# Designing a nanobody against the flavin reductase RutF

The target was a Micromonospora protein annotated as RutF, an NADH-FMN oxidoreductase of the flavin reductase (DIM6/NTAB) family. The sequence used here may represent just one domain of it.

Target sequence: MNEPPPAPASHQPLRPLWVCRIDAYPWPCADARLHLTAEFRGRTLALTLFLATHYVEALGDLHTIDPELGAPPDSRVLYERFLGWVPVRRHE

The binder was a nanobody (VHH) of 115 residues, with three variable loops, CDR1 to CDR3, carried on a conserved framework.

Starting sequence: QVQLQESGGGLVQPGGSLRLSCAASGSISRWIMLGWYRQPPGKQREWVATITNNGRLAYADSVKGRFAISRDNAKNTVYLQMNDLKPEDTAVYYCNAGSVNRNSWGQGTQVTVSS

The predicted pose of the binder on its target:
Amino acid sequence: MNEPPPAPASHQPLRPLWVCRIDAYPWPCADARLHLTAEFRGRTLALTLFLATHYVEALGDLHTIDPELGAPPDSRVLYERFLGWVPVRRHE
Amino acid sequence: QVQLQESGGGLVQPGGSLRLSCAASGSISRWIMLGWYRQPPGKQREWVATITNNGRLAYADSVKGRFAISRDNAKNTVYLQMNDLKPEDTAVYYCNAGSVNRNSWGQGTQVTVSS
Repeated sequence: MNEPPPAPASHQPLRPLWVCRIDAYPWPCADARLHLTAEFRGRTLALTLFLATHYVEALGDLHTIDPELGAPPDSRVLYERFLGWVPVRRHE
Repeated sequence: QVQLQESGGGLVQPGGSLRLSCAASGSISRWIMLGWYRQPPGKQREWVATITNNGRLAYADSVKGRFAISRDNAKNTVYLQMNDLKPEDTAVYYCNAGSVNRNSWGQGTQVTVSS
């Protein structure tokens, strides 16, 4: 069977809600976290910076949504979503 | 919680058309993103189309120019007009409604494009 044309090859975010383009769960979804962990193995600081950049973009997107359609998320909750799952430096 | 129910799937010949509907149990004007996803047989689910609360439309490259997403807030319904259907469009089609930190899925409707 022919390989399909390259679809989004990974679990990438779909703006402005930042849901996974594959499974529609909040990005980074479970699969995205696994792929990112493997991709950045041994480079936790680089992973953190990558996710922090995306967190800032998501914060901006979600705060431009009409508040009558849902209050923007608490920045701490969004921080935990994007960054709280990354192992801290003191992990070993 | 919103419940979503898809309808309009079926068997169609290549080149044919179908219109999918996704009826919501609550007001769809409260959702930030409404969309369609599809899961082809034996493959991973993939995004098809999105309509945002401010009317922005987006489509996967594979369906651009053939599919059109729309909504009718009075009927709490999202539509996917599918034209020029191809065998590779065969899939279970799912409706999804997203808001901040929450989303809901429908049960899916089968679309089969076969000669």

Residues are numbered sequentially along each chain, not by an antibody scheme. The site on the target drew on two stretches. One consisted of loop residues A9, H11, L14 to L17 and V19 to Y25. The other mixed helical residues L62, T64, E68 and L69 with loop residues I65, D66 and G70 to P73.

Every structure and binding outcome here was predicted by computer, and none came from an experiment. In each trial, a script made one or more substitutions in the parent sequence, meaning the best design up to that point. The first parent was the starting nanobody, which could not be placed reliably on the target.

Trial 1. The pair T50I/S99T was predicted to diminish binding. It replaced a small polar side chain in CDR2 with a hydrophobic one and added a methyl group to a serine in CDR3. Neither the parent nor the variant had a dependable position on the target, so there were no contacts to explain the difference. The starting design remained the parent sequence.

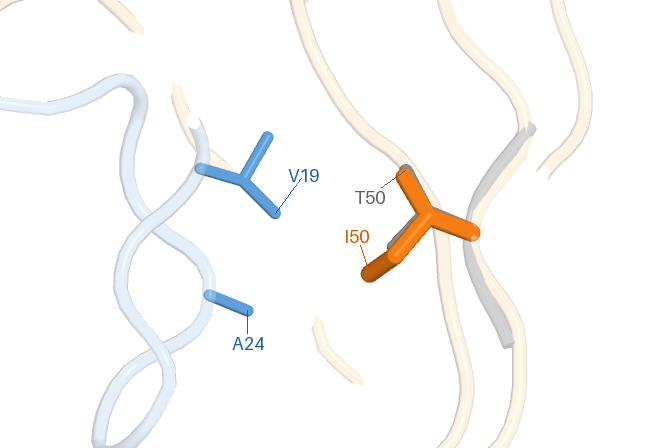
T50I near target V19 and A24, with the earlier binder laid onto the new pose, the old side chain in gray, the new one in orange and target residues in blue. Only one of the repeated predictions is pictured each time, with dashes for its possible hydrogen bonds; the text follows the consensus of the predictions, so the two can differ.

Trial 2. With N53S/G98N/V100Y, the nanobody was predicted to bind far better. It now took up a well-defined position. In CDR3, Y100 lay against target L17, I65 and the run from G70 to P73, while N98 rested on target L17 and formed a hydrogen bond to the backbone of target A24. S53, in CDR2, only grazed target L69. An aromatic ring offers a broad face to prolines and aliphatic side chains, and an asparagine amide is a good partner for exposed backbone. The CDR3 changes therefore looked like the main contributors, although this trial could not separate the three. All were carried forward.

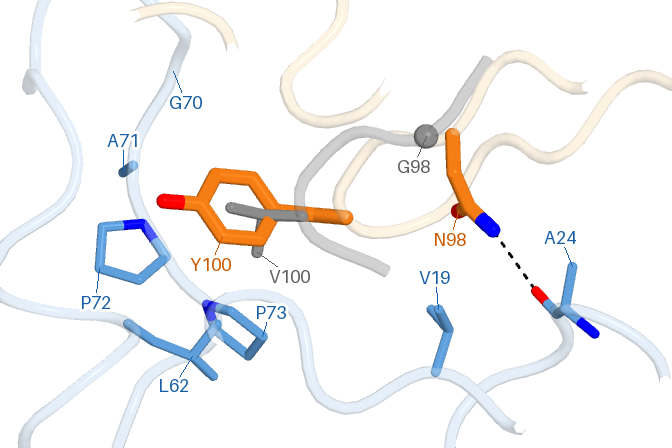
V100Y and G98N with target V19, A24, L62 and G70 to P73.

Trial 3. N96K, at the base of CDR3, was computed to be unfavorable. Lysine made only marginal contact with target A24, as asparagine had. The losses appeared nearby: binder N98 and N103 both gave up their hydrogen bonds to the A24 backbone, and N98 also came away from target L17. The long, charged side chain may have disturbed the shape of the loop that presented those residues. N96 was retained.

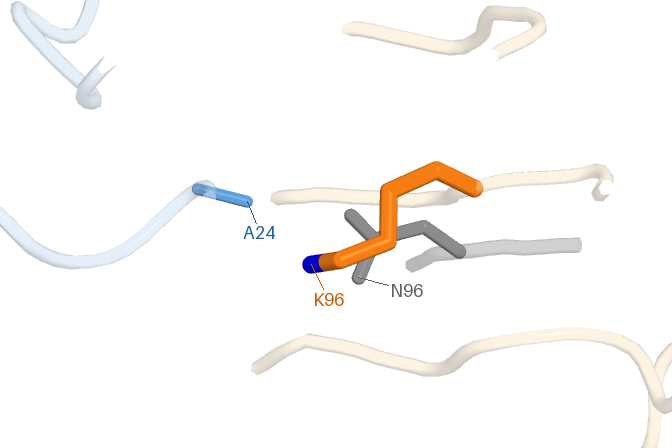
N96K beside target A24.

Trial 4. The I32A/M33F/S99N variant was expected to be a much weaker binder. In the parent, two CDR1 residues covered a hydrophobic patch, with I32 against target L17, I65 and L69, and M33 against target L14, L17 and V19. Binder S99 merely brushed L17. The variant could no longer be placed with confidence. Shrinking one hydrophobic side chain while making its neighbor bulkier and stiffer plausibly spoiled the fit, but no single substitution could be blamed. The set was discarded.

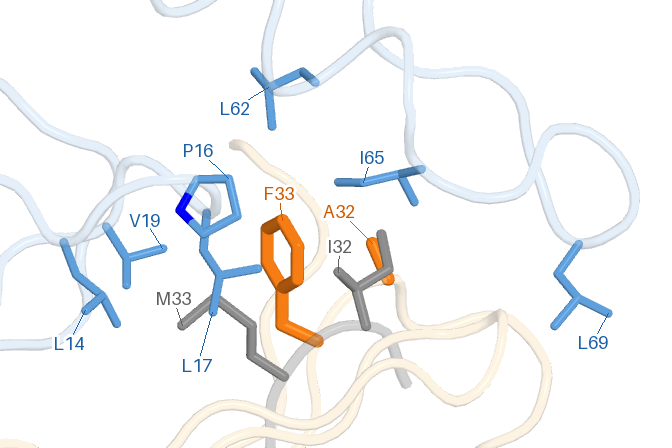
M33F and I32A with target L14, P16, L17, V19, L62, I65 and L69.

Trial 5. N98Y was predicted to diminish binding sharply. Asparagine had both touched target L17 and hydrogen-bonded to the backbone of target A24, whereas tyrosine left the complex without a reliable arrangement. Tyrosine can form hydrogen bonds too, but its hydroxyl sits at the far end of a large ring, probably too far out to serve the same partner. The parent kept N98.

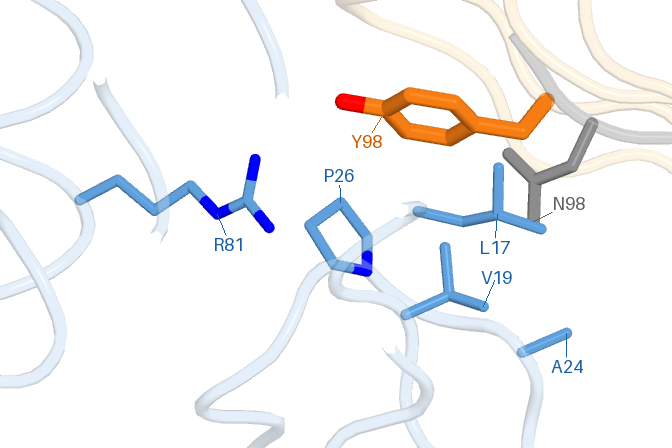
N98Y among target L17, V19, A24, P26 and R81.

Trial 6. Tried alone, S99T was predicted to make the nanobody bind more weakly. Serine had lightly touched target L17, and threonine made no consistent contact. Next door, binder Y100 lost its contacts with target I65 and G70, although binder S53 settled closer against target L69. Threonine branches close to the backbone, which may have nudged CDR3 and partly unseated the tyrosine. The substitution was not kept.

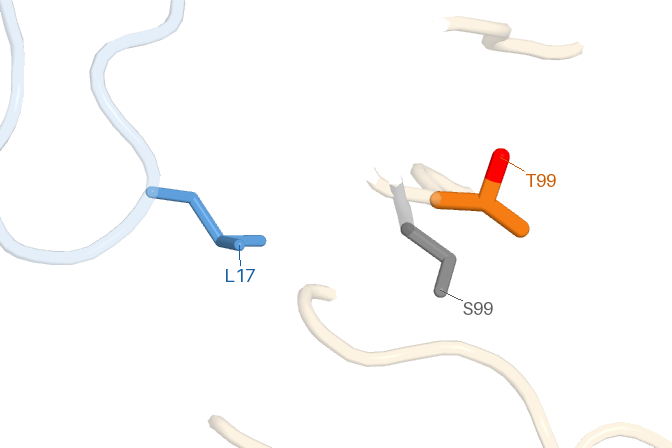
S99T next to target L17.

Trial 7. The CDR1 substitution M33A was computed to be highly unfavorable. Methionine had reached target L14, L17 and V19, and with alanine no trustworthy binding position remained. Because this change came alone, it showed that the prediction depended on M33 itself. A long, flexible, nonpolar side chain can adapt to the gaps between leucines and valines, and a lone methyl group was probably too short to fill them. Methionine stayed.

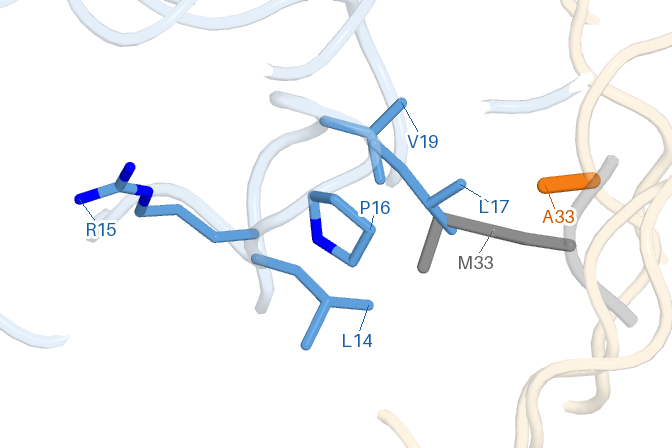
M33A with target L14 to L17 and V19.

Trial 8. With N98F, the design was predicted to bind far worse. The phenylalanine side chain could not reproduce the hydrogen bond from asparagine to target A24, and the nanobody's placement again became uncertain. Aromatic rings with and without a hydroxyl had now fared alike. This suggested that position 98 needed a compact polar group, despite lying against the hydrophobic target L17. The parent sequence was unchanged.

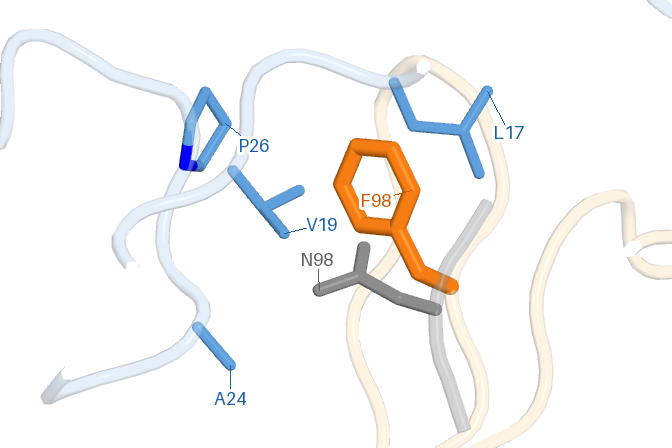
N98F near target L17, V19, A24 and P26.

Trial 9. Combining I32L/S99D/Y100Q gave a design expected to be a far weaker binder. In the parent, I32 and Y100 had shared target L17 and I65, and the tyrosine also covered target G70 to P73. The variant had no dependable pose from which to read contacts. Losing the ring was a plausible cause, but the reshaped side chain at 32 and the new negative charge at 99 could also have contributed. None was carried forward.

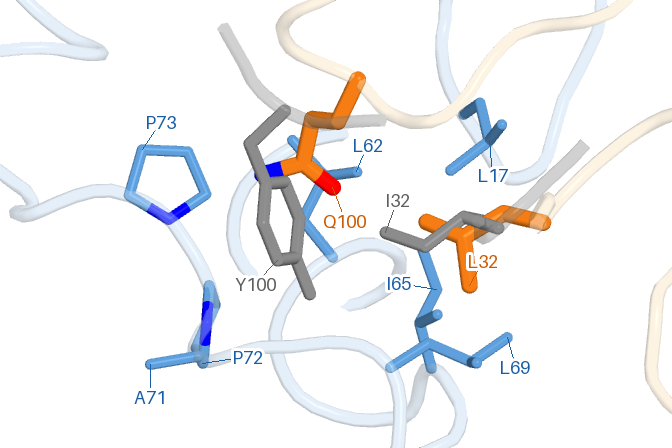
Y100Q and I32L with target L17, L62, I65, L69 and A71 to P73.

Trial 10. N103M, toward the end of CDR3, was predicted to boost binding. Asparagine had formed a hydrogen bond to the backbone of target A24 and leaned on target Y25. Methionine gave up that bond and lay against both residues. Its sulfur-containing side chain pairs well with aromatic rings and is easier to remove from water than an amide, which may have outweighed the lost bond. M103 joined the parent sequence.

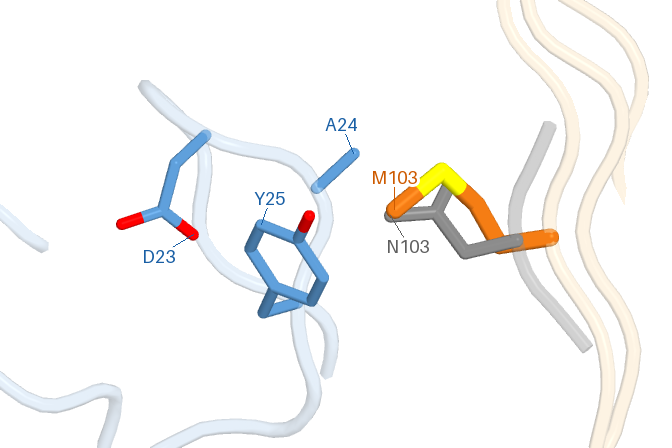
N103M alongside target D23, A24 and Y25.

Trial 11. The R30K/Y100L variant was predicted to bind much more weakly. In CDR1, R30 had hydrogen-bonded to the backbone of target E68, while lysine only skimmed target L69. Leucine at 100 kept target L17, G70 and A71 but lost L62, I65, P72 and P73. Binder N98 also lost its hydrogen bond to target A24, and binder M103 its contact there. New contacts from binder M33 to target R15 and P16 did not compensate. Leucine seemed too small to span the tyrosine's surface, though its effect was not separated from that of R30K. Both were dropped.

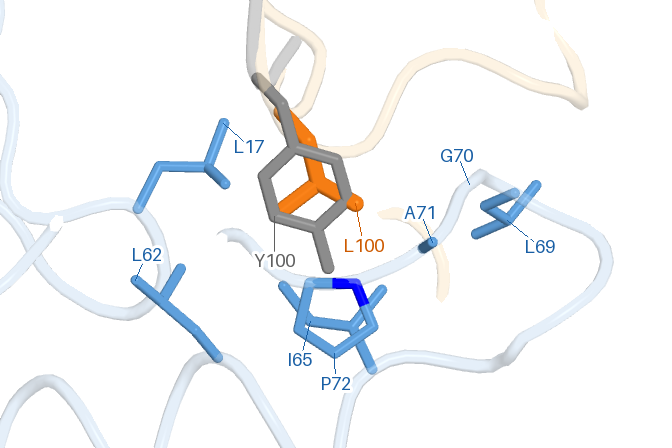
Y100L with target L17, L62, I65 and L69 to P72.

Trial 12. S53W, in CDR2, was predicted to make the nanobody bind more tightly. Serine had scarcely reached target I65 and L69. Tryptophan lay against both and extended to target P16, T64 and D66, bridging the two stretches of the site. The gain probably came from its broad indole ring covering surface that serine had left open. This variant became the parent sequence.

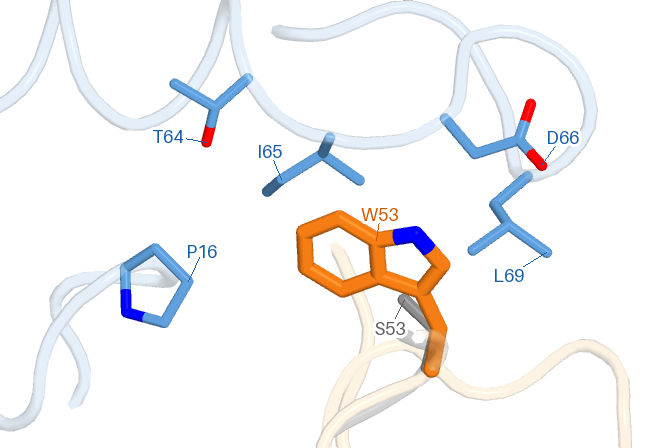
S53W with target P16, T64, I65, D66 and L69.

Trial 13. N96S was computed to be strongly unfavorable. The faint contact between position 96 and target A24 disappeared, and binder N98 no longer rested on target L17. Other contacts were gained, from framework Y37 to target I22 and A24 and from binder Y100 to target L62, so the contacts did not account for the size of the drop. Since both a longer and a shorter replacement had disturbed N98, N96 may have helped hold CDR3 in shape. It was kept.

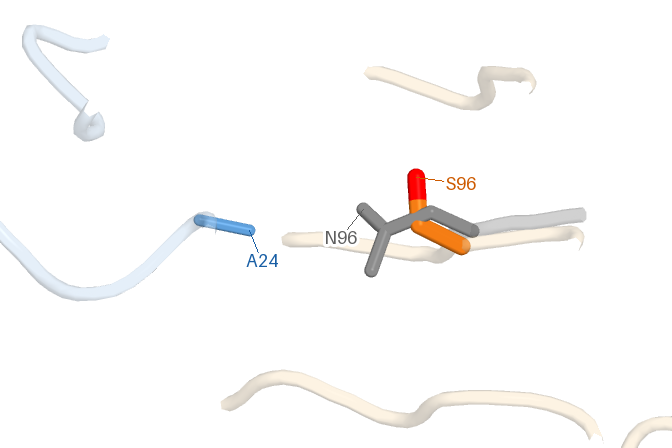
N96S beside target A24.

Trial 14. Three CDR3 substitutions together, N96I/S99Y/Y100S, were predicted to diminish binding greatly. Neither I96 nor Y99 held a lasting contact, and S100 only grazed target L69 in place of the tyrosine's wide footprint. Elsewhere, binder M33 lost target L14, N98 lost its bond to target A24, and M103 lost target Y25. Binder Y37 gained contact with target A24 and a hydrogen bond to the backbone of target C20. In this combination, a tyrosine at 99 did not stand in for the one removed from 100. The parent stayed as it was.

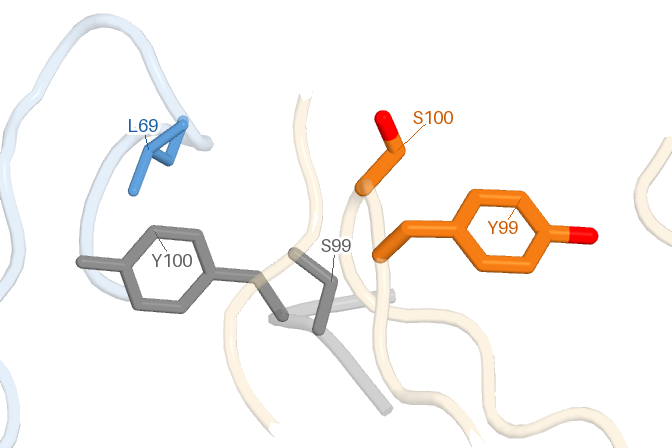
Y100S and S99Y near target L69, with the earlier binder laid onto the new pose.

Trial 15. With Y100W, predicted binding was about the same. Tryptophan preserved the tyrosine's contacts with target L17, I65 and G70 to P73. It also reached target L62 and hydrogen-bonded to the backbone of target L69 and G70. These additions brought no clear benefit, for reasons the contacts did not reveal. Either large aromatic ring seemed able to cover this surface, and Y100 remained in the parent sequence.

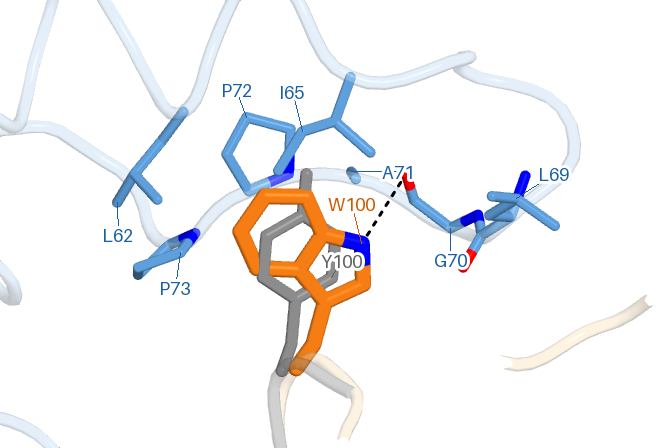
Y100W with target L62, I65 and L69 to P73.

Trial 16. The design carrying I32Y/S99R/Y100V was predicted to bind much worse. Y32 met the same target residues as isoleucine had, L17, I65 and L69, and R99 made only glancing contacts. V100 hardly reached target L17, A71 and P73, all of which tyrosine had covered. In addition, binder W53 lost target P16 and T64, and binder N98 lost its bond to target A24. The result fitted a need for a large ring at 100, although every smaller replacement for Y100 had come with other changes. The variant was set aside.

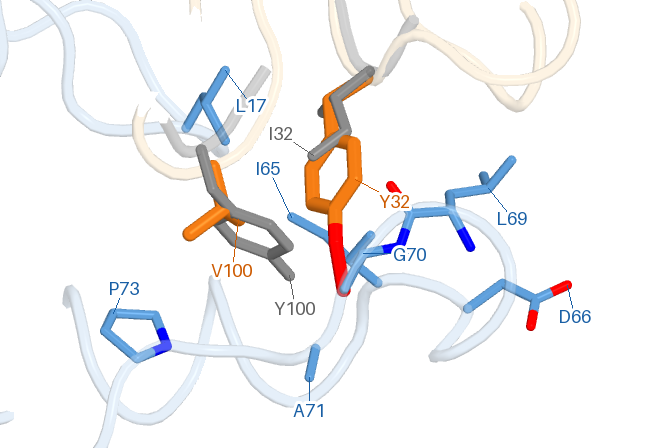
Y100V and I32Y with target L17, I65, D66, L69 to A71 and P73.

Trial 17. S29R/A58L yielded a design expected to be a stronger binder. In CDR1, arginine just brushed target L69, as serine had. In CDR2, leucine made a light contact with target R15, where alanine had made no regular contact. Arginine might have complemented the negative charge around target D66 and E68, but no salt bridge was seen, and the contacts did little to explain the gain or divide it between the two. Both entered the parent sequence.

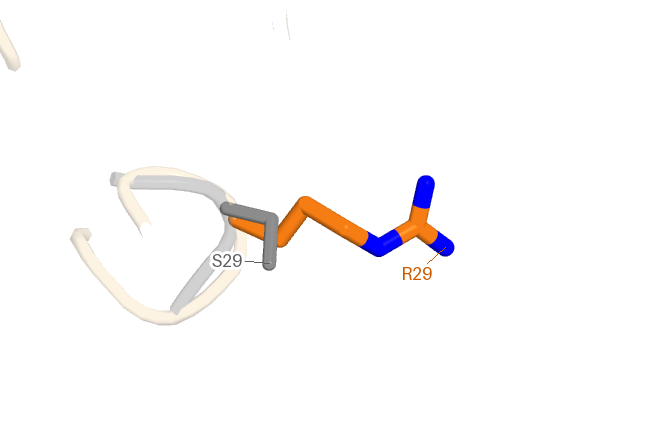
S29R, with no target residue close enough to be drawn.

Trial 18. R30N/L58F was predicted to diminish binding. R30 had been in light contact with target E68 and L69, and asparagine kept only L69. Phenylalanine at 58 lost the leucine's slight touch on target R15. A shorter, uncharged residue at 30 may have been less suited to the acidic E68, but these small changes at the edge of the interface did not establish a cause. Neither was adopted.

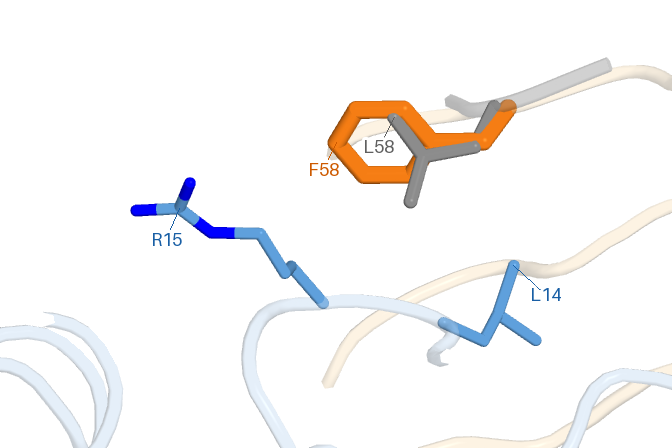
L58F near target L14 and R15.

The best design overall came from trial 17 and differed from the start by S29R/N53W/A58L/G98N/V100Y/N103M. It was predicted to bind far better than the starting nanobody, and its interface was modelled with confidence.

Final sequence: QVQLQESGGGLVQPGGSLRLSCAASGSIRRWIMLGWYRQPPGKQREWVATITWNGRLLYADSVKGRFAISRDNAKNTVYLQMNDLKPEDTAVYYCNANSYNRMSWGQGTQVTVSS

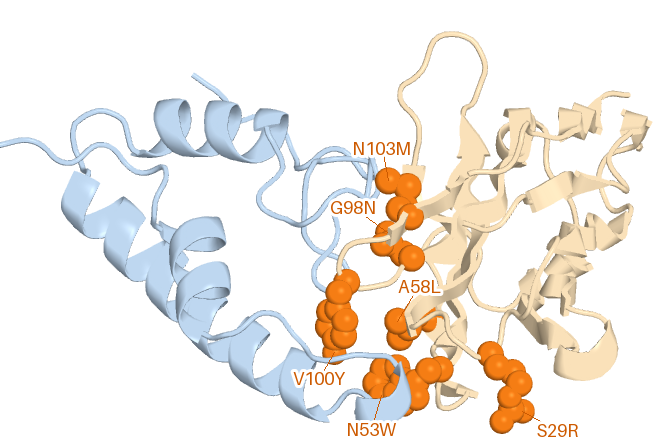
The whole final complex, with the target in pale blue, the binder in pale orange and the side chains that differ from the start as orange spheres.

Taken together, the predictions favored a binder that covered the hydrophobic surface around target L17 from several sides. Binder I32 lay against target L17, I65 and L69, while the long, nonpolar M33 met target L14 and L17. Large aromatic rings suited two positions: tyrosine or tryptophan at 100, across target G70 to P73, and tryptophan at 53, between target P16 and the region around I65.

Near target A24, the predictions favored a compact asparagine at 98 to bond with the backbone, a methionine at 103 to lie against A24 and Y25, and an asparagine at 96, apparently to support the loop. The framework also took part, although these positions were never varied. Binder Y37 met target R21, and W47 touched target L14 and R21, with a hydrogen bond from its backbone to that of R21. Binder Q44 hydrogen-bonded to target H11 and touched I22, while W105 rested on target A24.

The clearest things to avoid, each predicted to weaken binding on its own, were an aromatic ring at 98, alanine at 33, lysine or serine at 96, and threonine at 99. Smaller, nonaromatic residues at 100 and replacements for I32 or R30 were disfavored too, though they were tried only in combinations. At the rim, the predictions favored R29 and L58 as a pair.